Minibinder interface with a Hyphomicrobiales YCII-related domain-containing protein

The binder covered a mostly helical surface on its target, a YCII-related domain-containing protein from Hyphomicrobiales. This surface combined an alanine-rich stretch, several acidic side chains and a methionine in a nearby loop. All structures and effects described here came from computation, not from experiment.

Target sequence: MLIVRLAYNAPGKENERAQNLAAHSAHLRSGMAKLLQSGPIYAADGERVGALIVFDAQDFAEVEAFSAADPFVSSGVYNEVRLMRWEKTIG

Starting binder, 69 residues: SIIEELLELPLRYGENRTEESRRRLKEAARKAFKANKSKARRAMQLYSRYDSMSREEYLRRAEEILRSS

Structure prediction before any mutation:
Amino acid sequence: MLIVRLAYNAPGKENERAQNLAAHSAHLRSGMAKLLQSGPIYAADGERVGALIVFDAQDFAEVEAFSAADPFVSSGVYNEVRLMRWEKTIG
Amino acid sequence: SIIEELLELPLRYGENRTEESRRRLKEAARKAFKANKSKARRAMQLYSRYDSMSREEYLRRAEEILRSS
């Protein structure tokens, strides 16, 4: 199934982000989950406000496990994470 | 237990990061999230910090997760 994760940046976490960026990048490439699409999201004013990932996963538990192990989640770089099933009808 | 098995994987495979060890971690974590989400989330959060702590500190925190109610 397709599962979308929206993750939003916490304010004031620039040091934690710098400290965890390499580990976060390695986690995304680790093969713990199958990422079909991944990239930053921006507000209308151009501010980077988080990231979006589209997973090809067996169930929500697979993506929950991936997200809990994400260094940006455990370090507090992200302060809100939303998971939802997505159905691609156009594309 | 399912949670105990998950917590033991980084200790067994810490220096042997193969496709097989990743597959085992992924399956163990998935089972743990189905069995006990609260402990599974704590276990995966602890896993994400494994390389930044001593083995003794990891074991202490893992035991806290197992004993929590």
């Amino acid at each position: 199934m397709l599962i979308v994760r929206l993750a939003y940046n916490a304010p004031g976490k620039e040091n934690e982000r710098a400290q965890n960026l390499a580990a976060h990048s390695a986690h995304l490439r680790s093969g713990m989950a199958k990422l079909l699409q991944s990239g930053p999201i921006y507000a209308a004013d151009g501010e980077r406000v988080g990231a979006l990932i589209v997973f090809d996963a067996q169930d929500f538990a697979e993506v929950e496990a991936f997200s809990a192990a994400d260094p940006f989640v455990s370090s507090g770089v992200y302060n809100e994470v939303r998971l939802m099933r997505w159905e691609k009808t156009i594309g | 237990s399912i949670i105990e098995e998950l917590l033991e994987l980084p200790l067994r495979y810490g220096e042997n990061r193969t496709e097989e060890s990743r597959r085992r971690l992924k399956e163990a974590a998935r089972k743990a999230f189905k069995a006990n989400k609260s402990k599974a989330r704590r276990a995966m959060q602890l896993y994400s910090r494994y390389d930044s702590m001593s083995r003794e500190e990891y074991l202490r925190r893992a035991e806290e997760i197992l004993r929590s109610s």

At the start, the binder's second and third helices formed the interface. Its Lys26, Arg30, Lys34 and Lys37 made salt bridges with the target's Glu62, Asp59 and Glu64, while its Phe33 and Met44 covered the alanines. Each variant was built on and compared with the reference, meaning the best design so far, initially the starting sequence.

1. Arg30Phe replaced a binder arginine that formed a salt bridge with target Asp59, hydrogen-bonded to Gln58 and lay against Ala61 and Glu62. The edit was predicted to diminish binding greatly, and the variant could not be placed reliably on the target. An uncharged ring probably suited this acidic patch poorly.

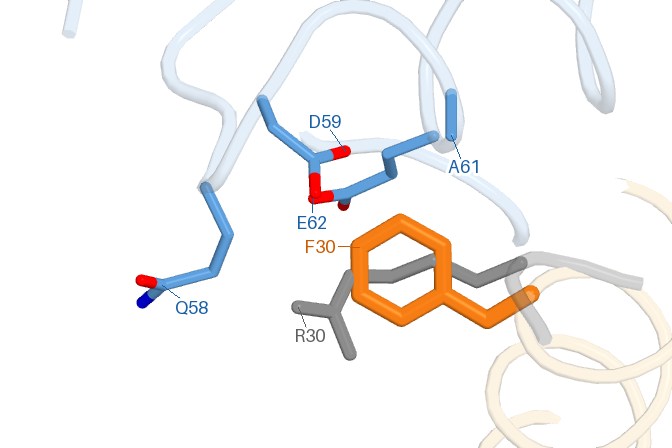
Arg30Phe beside target Gln58, Asp59, Ala61 and Glu62, with the old side chain gray, the new one orange and target residues blue, as in all close-ups. Dashes in these pictures mark polar contacts in a single prediction; some don't hold up in repeat predictions, and the text doesn't count them.

2. Ala29Tyr/Tyr47Val changed binder residues that only grazed target Ala65 and Ala69, respectively. This variant was a much poorer predicted binder. Tyr29 reached target Glu64 and Ala65, Val47 made no lasting contact, and binder Arg30 and Phe33 lost part of their packing. The bulky tyrosine may have displaced its helix, though either edit could have been responsible.

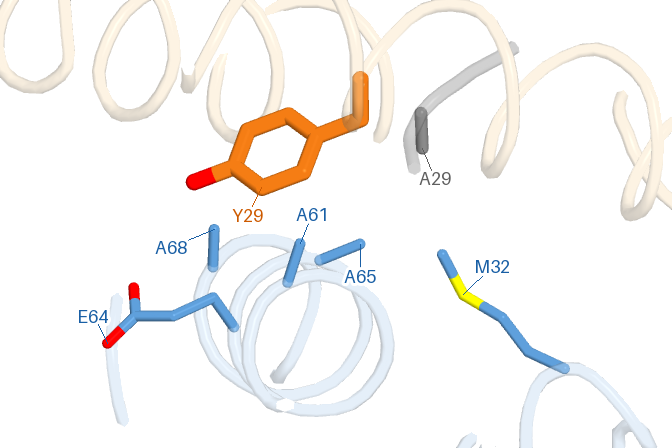
Ala29Tyr with target Met32, Ala61, Glu64, Ala65 and Ala68.

3. Arg30Asn put a short, neutral amide in place of the arginine spanning target Gln58, Asp59, Ala61 and Glu62. It was predicted to destabilize the complex. Asn30 kept only a hydrogen bond to Asp59, suggesting that polarity alone could not replace arginine's charge and reach.

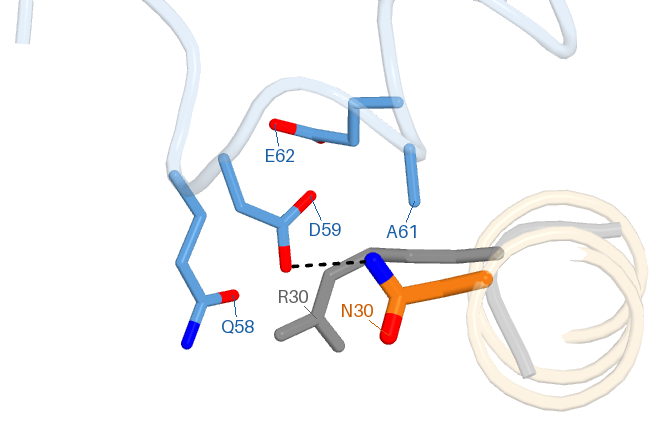
Arg30Asn with target Gln58, Asp59, Ala61 and Glu62.

4. Phe33Ala/Gln45Arg removed the binder ring lying over target Ala61, Glu64 and Ala65 and changed a glutamine that brushed Ala68 and Ser74. Together the edits were predicted to diminish binding severely, and no dependable arrangement emerged. Losing the ring plausibly left the alanines uncovered, although Arg45 may also have contributed.

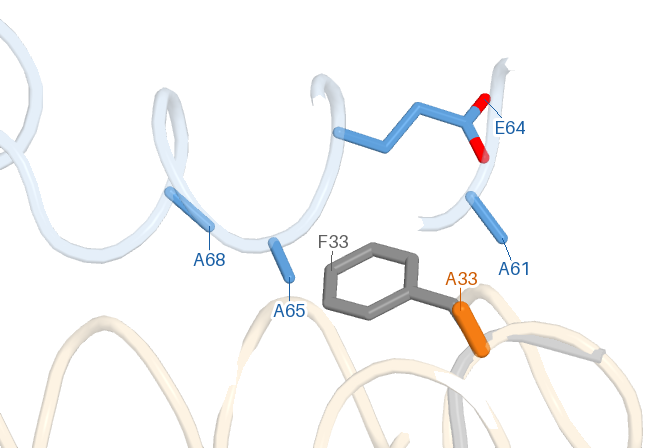
Phe33Ala, laid onto the reference pose, with target Ala61, Glu64, Ala65 and Ala68.

5. Lys34Arg/Ser48Ala altered a binder lysine that paired with target Asp59 and touched Ala61, and a serine resting against Ala69. The result was a poorer predicted binder. Arg34 retained the salt bridge but lost Ala61, while Ala48 still met Ala69. Lysine may have fitted more closely, but removing the serine hydroxyl could also have mattered.

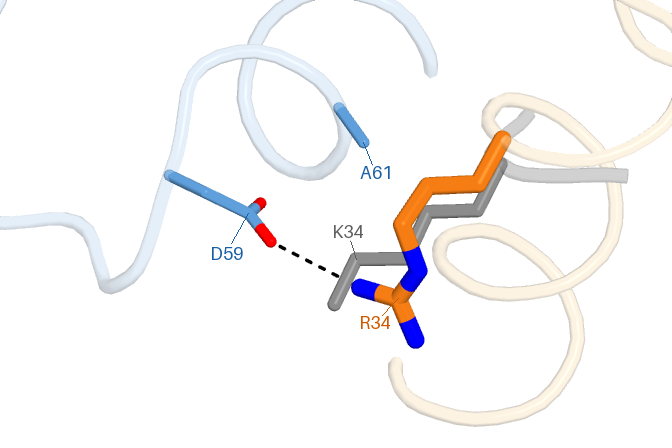
Lys34Arg with target Asp59 and Ala61.

6. Phe33Lys/Ser48Asn exchanged the binder's ring over target Ala61, Glu64 and Ala65 and its serine next to Ala69. The pair was predicted to destabilize the complex strongly, leaving the binder's position uncertain. Despite the nearby glutamate, lysine was probably a poor substitute for a broad nonpolar face, though its effect was not separated from that of Asn48.

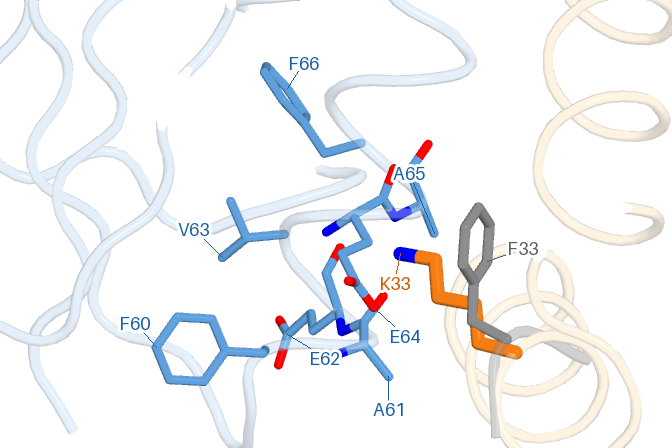
Phe33Lys, laid onto the reference pose, with target Phe60 through Phe66.

7. Lys37Leu changed the binder's salt-bridge partner for target Glu64. A far poorer predicted binder resulted, with no trustworthy placement. Leucine could not pair with the carboxylate, so the charge interaction probably helped to anchor the binder.

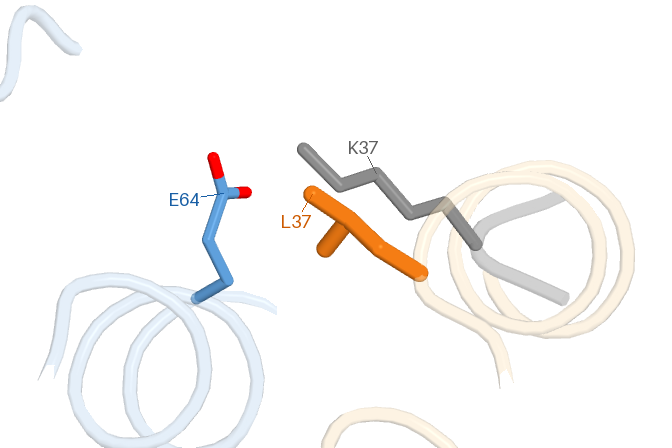
Lys37Leu with target Glu64.

8. Arg17Pro/Leu25Phe edited a loop residue and a second-helix residue of the binder, neither in sustained contact with the target. The combination was predicted to boost binding and became the reference. Phe25 reached target Met32, whose flexible, sulfur-containing side chain suits an aromatic partner. Binder Phe33 extended to target Ala68, and a hydrogen bond from binder Lys26 to the target's Gly31 backbone appeared as one from Arg22 to Ser30 was lost. Pro17 stayed clear of the target but may have stiffened its loop.

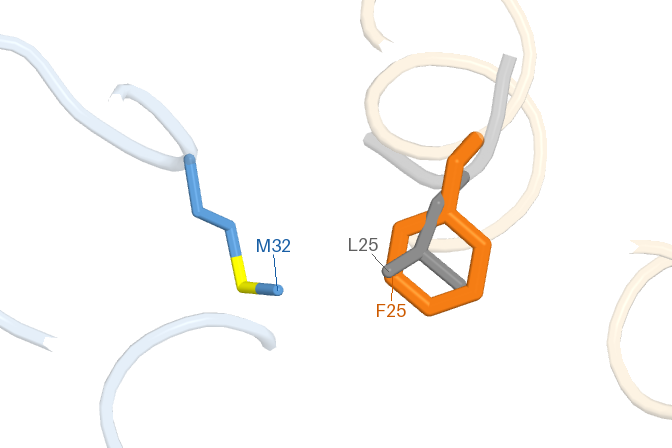
Leu25Phe with target Met32.

9. Ala29Met enlarged the binder alanine that lightly touched target Ala65. It was predicted to diminish binding sharply, and the model gave no reliable complex. As with tyrosine, there was probably too little room for a large side chain.

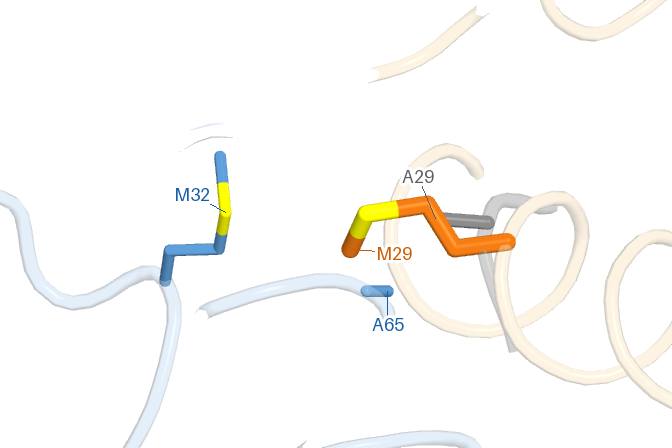
Ala29Met with target Met32 and Ala65.

10. Gln45Asn shortened a binder side chain that now lay against target Ser74. This edit was predicted to stabilize the complex and was carried forward. Asn45 kept that contact and hydrogen-bonded to the backbone of target Ala68 through both its side chain and its main chain. The shorter amide seemingly let the third helix sit close enough to make these bonds.

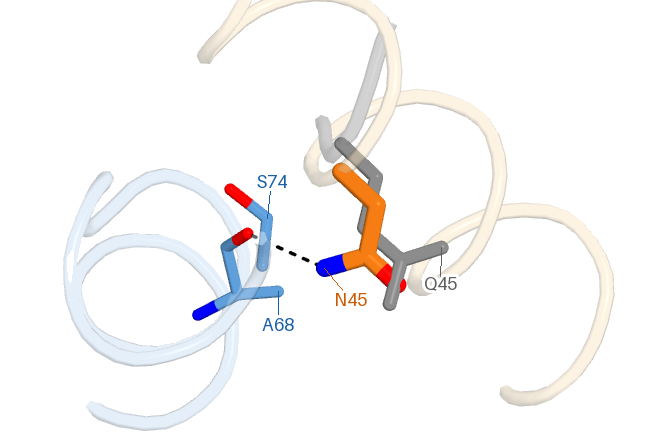
Gln45Asn with target Ala68 and Ser74.

11. Arg30Met/Tyr47Arg replaced the binder's arginine at target Asp59 and its tyrosine, which now rested on Ala69. The variant was a much poorer predicted binder and lacked a credible placement. Methionine offered length without charge, so the missing salt bridge was a likely cause, although the tyrosine's loss may have added to it.

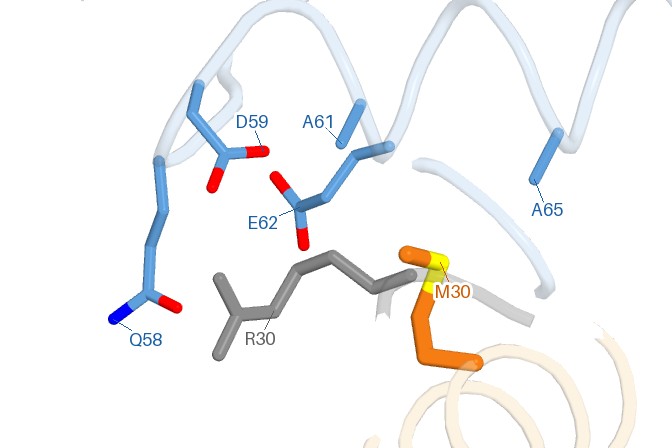
Arg30Met with target Gln58, Asp59, Ala61, Glu62 and Ala65.

12. Asn45Gln/Tyr47Leu changed the binder residues bonded to the target's Ala68 backbone and touching Ala69, respectively. These edits were predicted to destabilize the complex considerably. Neither new residue held a contact, and binder Ser48 lost target Ala69 and a hydrogen bond to Ser74. The third helix appeared to loosen, consistent with the earlier preference for asparagine, though Leu47 may have shared the blame.

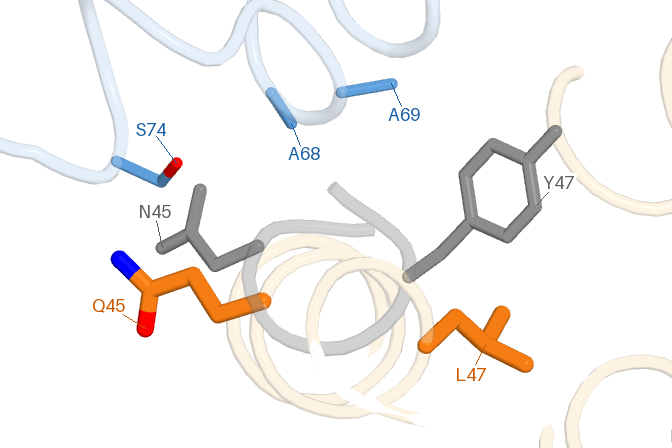
Asn45Gln/Tyr47Leu with target Ala68, Ala69 and Ser74.

13. Arg30Ile/Ser48Asn altered the binder's arginine at target Asp59 and the serine that touched Ala69 and hydrogen-bonded to Ser74. Jointly they were predicted to diminish binding by a wide margin. Ile30 touched only target Glu62. Asn48 bonded to the target's Ala68 backbone, while binder Asn45 lost its bonds there. Both the missing charge and competition between the amides were plausible causes.

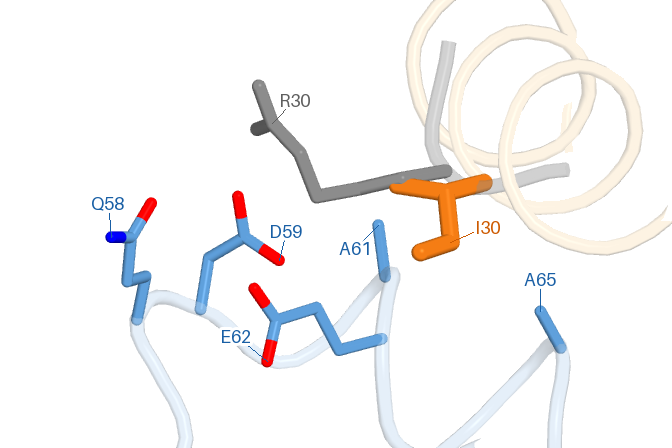
Arg30Ile with target Gln58, Asp59, Ala61, Glu62 and Ala65.

14. Arg12Glu/Gly14Ala changed positions in the binder's first helix that had no persistent target contact. The variant was a better predicted binder and took over as the reference. The new residues also stayed off the target, but binder Tyr13 and Arg22 met target Met32 as binder Met44 left it, and Arg22 also reached Gly31. Alanine favors helices more than glycine does, so a steadier fold was one possible explanation.

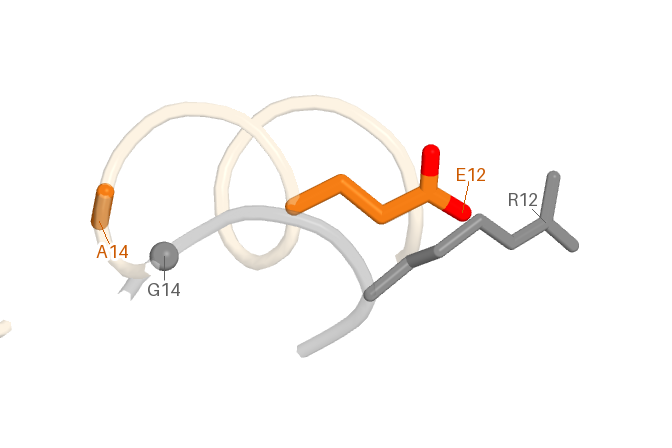
Arg12Glu/Gly14Ala, with no target residue close enough to draw.

15. Tyr50Phe removed the hydroxyl from a binder loop residue without a stable target contact. It was predicted to boost binding and was kept. Phe50 likewise made no contact. Binder Ser48 gained target Pro71, while binder Tyr13 and Tyr47 lost target Met32 and Ala69, respectively. These shifts did not clearly explain the gain.

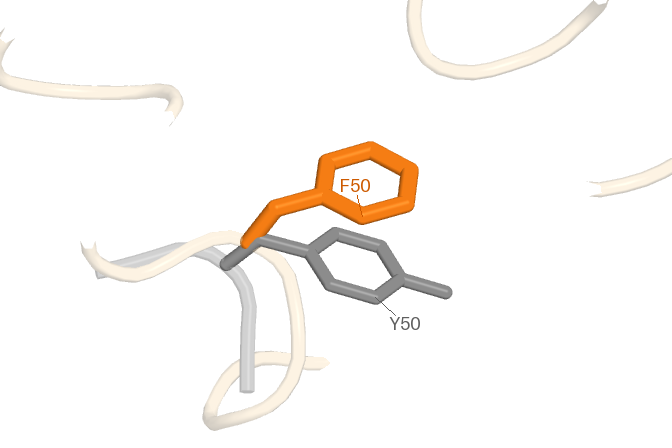
Tyr50Phe, with no target residue near enough to show.

16. Phe25Ile swapped the binder's ring against target Met32 for a branched aliphatic side chain. This was predicted to destabilize the complex. Ile25 made no lasting contact, and binder Arg22 also left Met32, although binder Met44 returned to it and Lys26 paired with target Glu62. Like the original leucine, isoleucine apparently lacked the ring's reach.

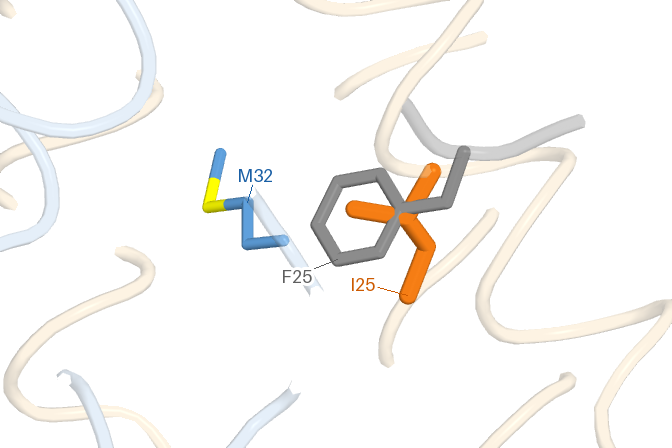
Phe25Ile with target Met32.

The best design overall was variant 15, carrying Arg12Glu/Gly14Ala/Arg17Pro/Leu25Phe/Gln45Asn/Tyr50Phe. It was a far better predicted binder than the start, and its interface was modelled with confidence.

Final binder: SIIEELLELPLEYAENPTEESRRRFKEAARKAFKANKSKARRAMNLYSRFDSMSREEYLRRAEEILRSS

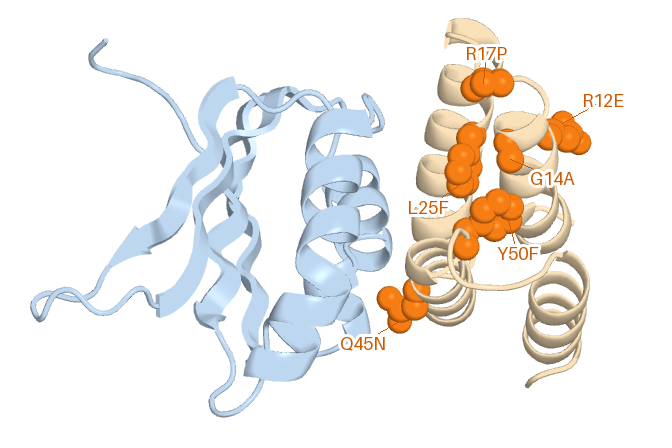
The final complex, with the target pale blue, the binder pale orange and side chains that differ from the start as orange spheres.

The predictions favored a binder that met the target's acids with positive side chains: Arg30 and Lys34 at target Asp59, and Lys37 at target Glu64. They favored nonpolar cover over the target's alanines, supplied by binder Phe33 and Met44, and an aromatic residue at binder position 25 against target Met32, joined there by binder Arg22 and Lys26. On the third helix, short polar residues fitted best, with Asn45 bonding to the target's Ala68 backbone and Ser48 to target Ser74. Changes away from the interface were also favored, for less certain reasons.

The predictions argued against uncharged residues at binder positions 30 and 37 and against bulk at position 29. Replacing binder Phe33, Lys34, Tyr47 or Ser48 also looked unfavorable, although those changes were only tried alongside other edits.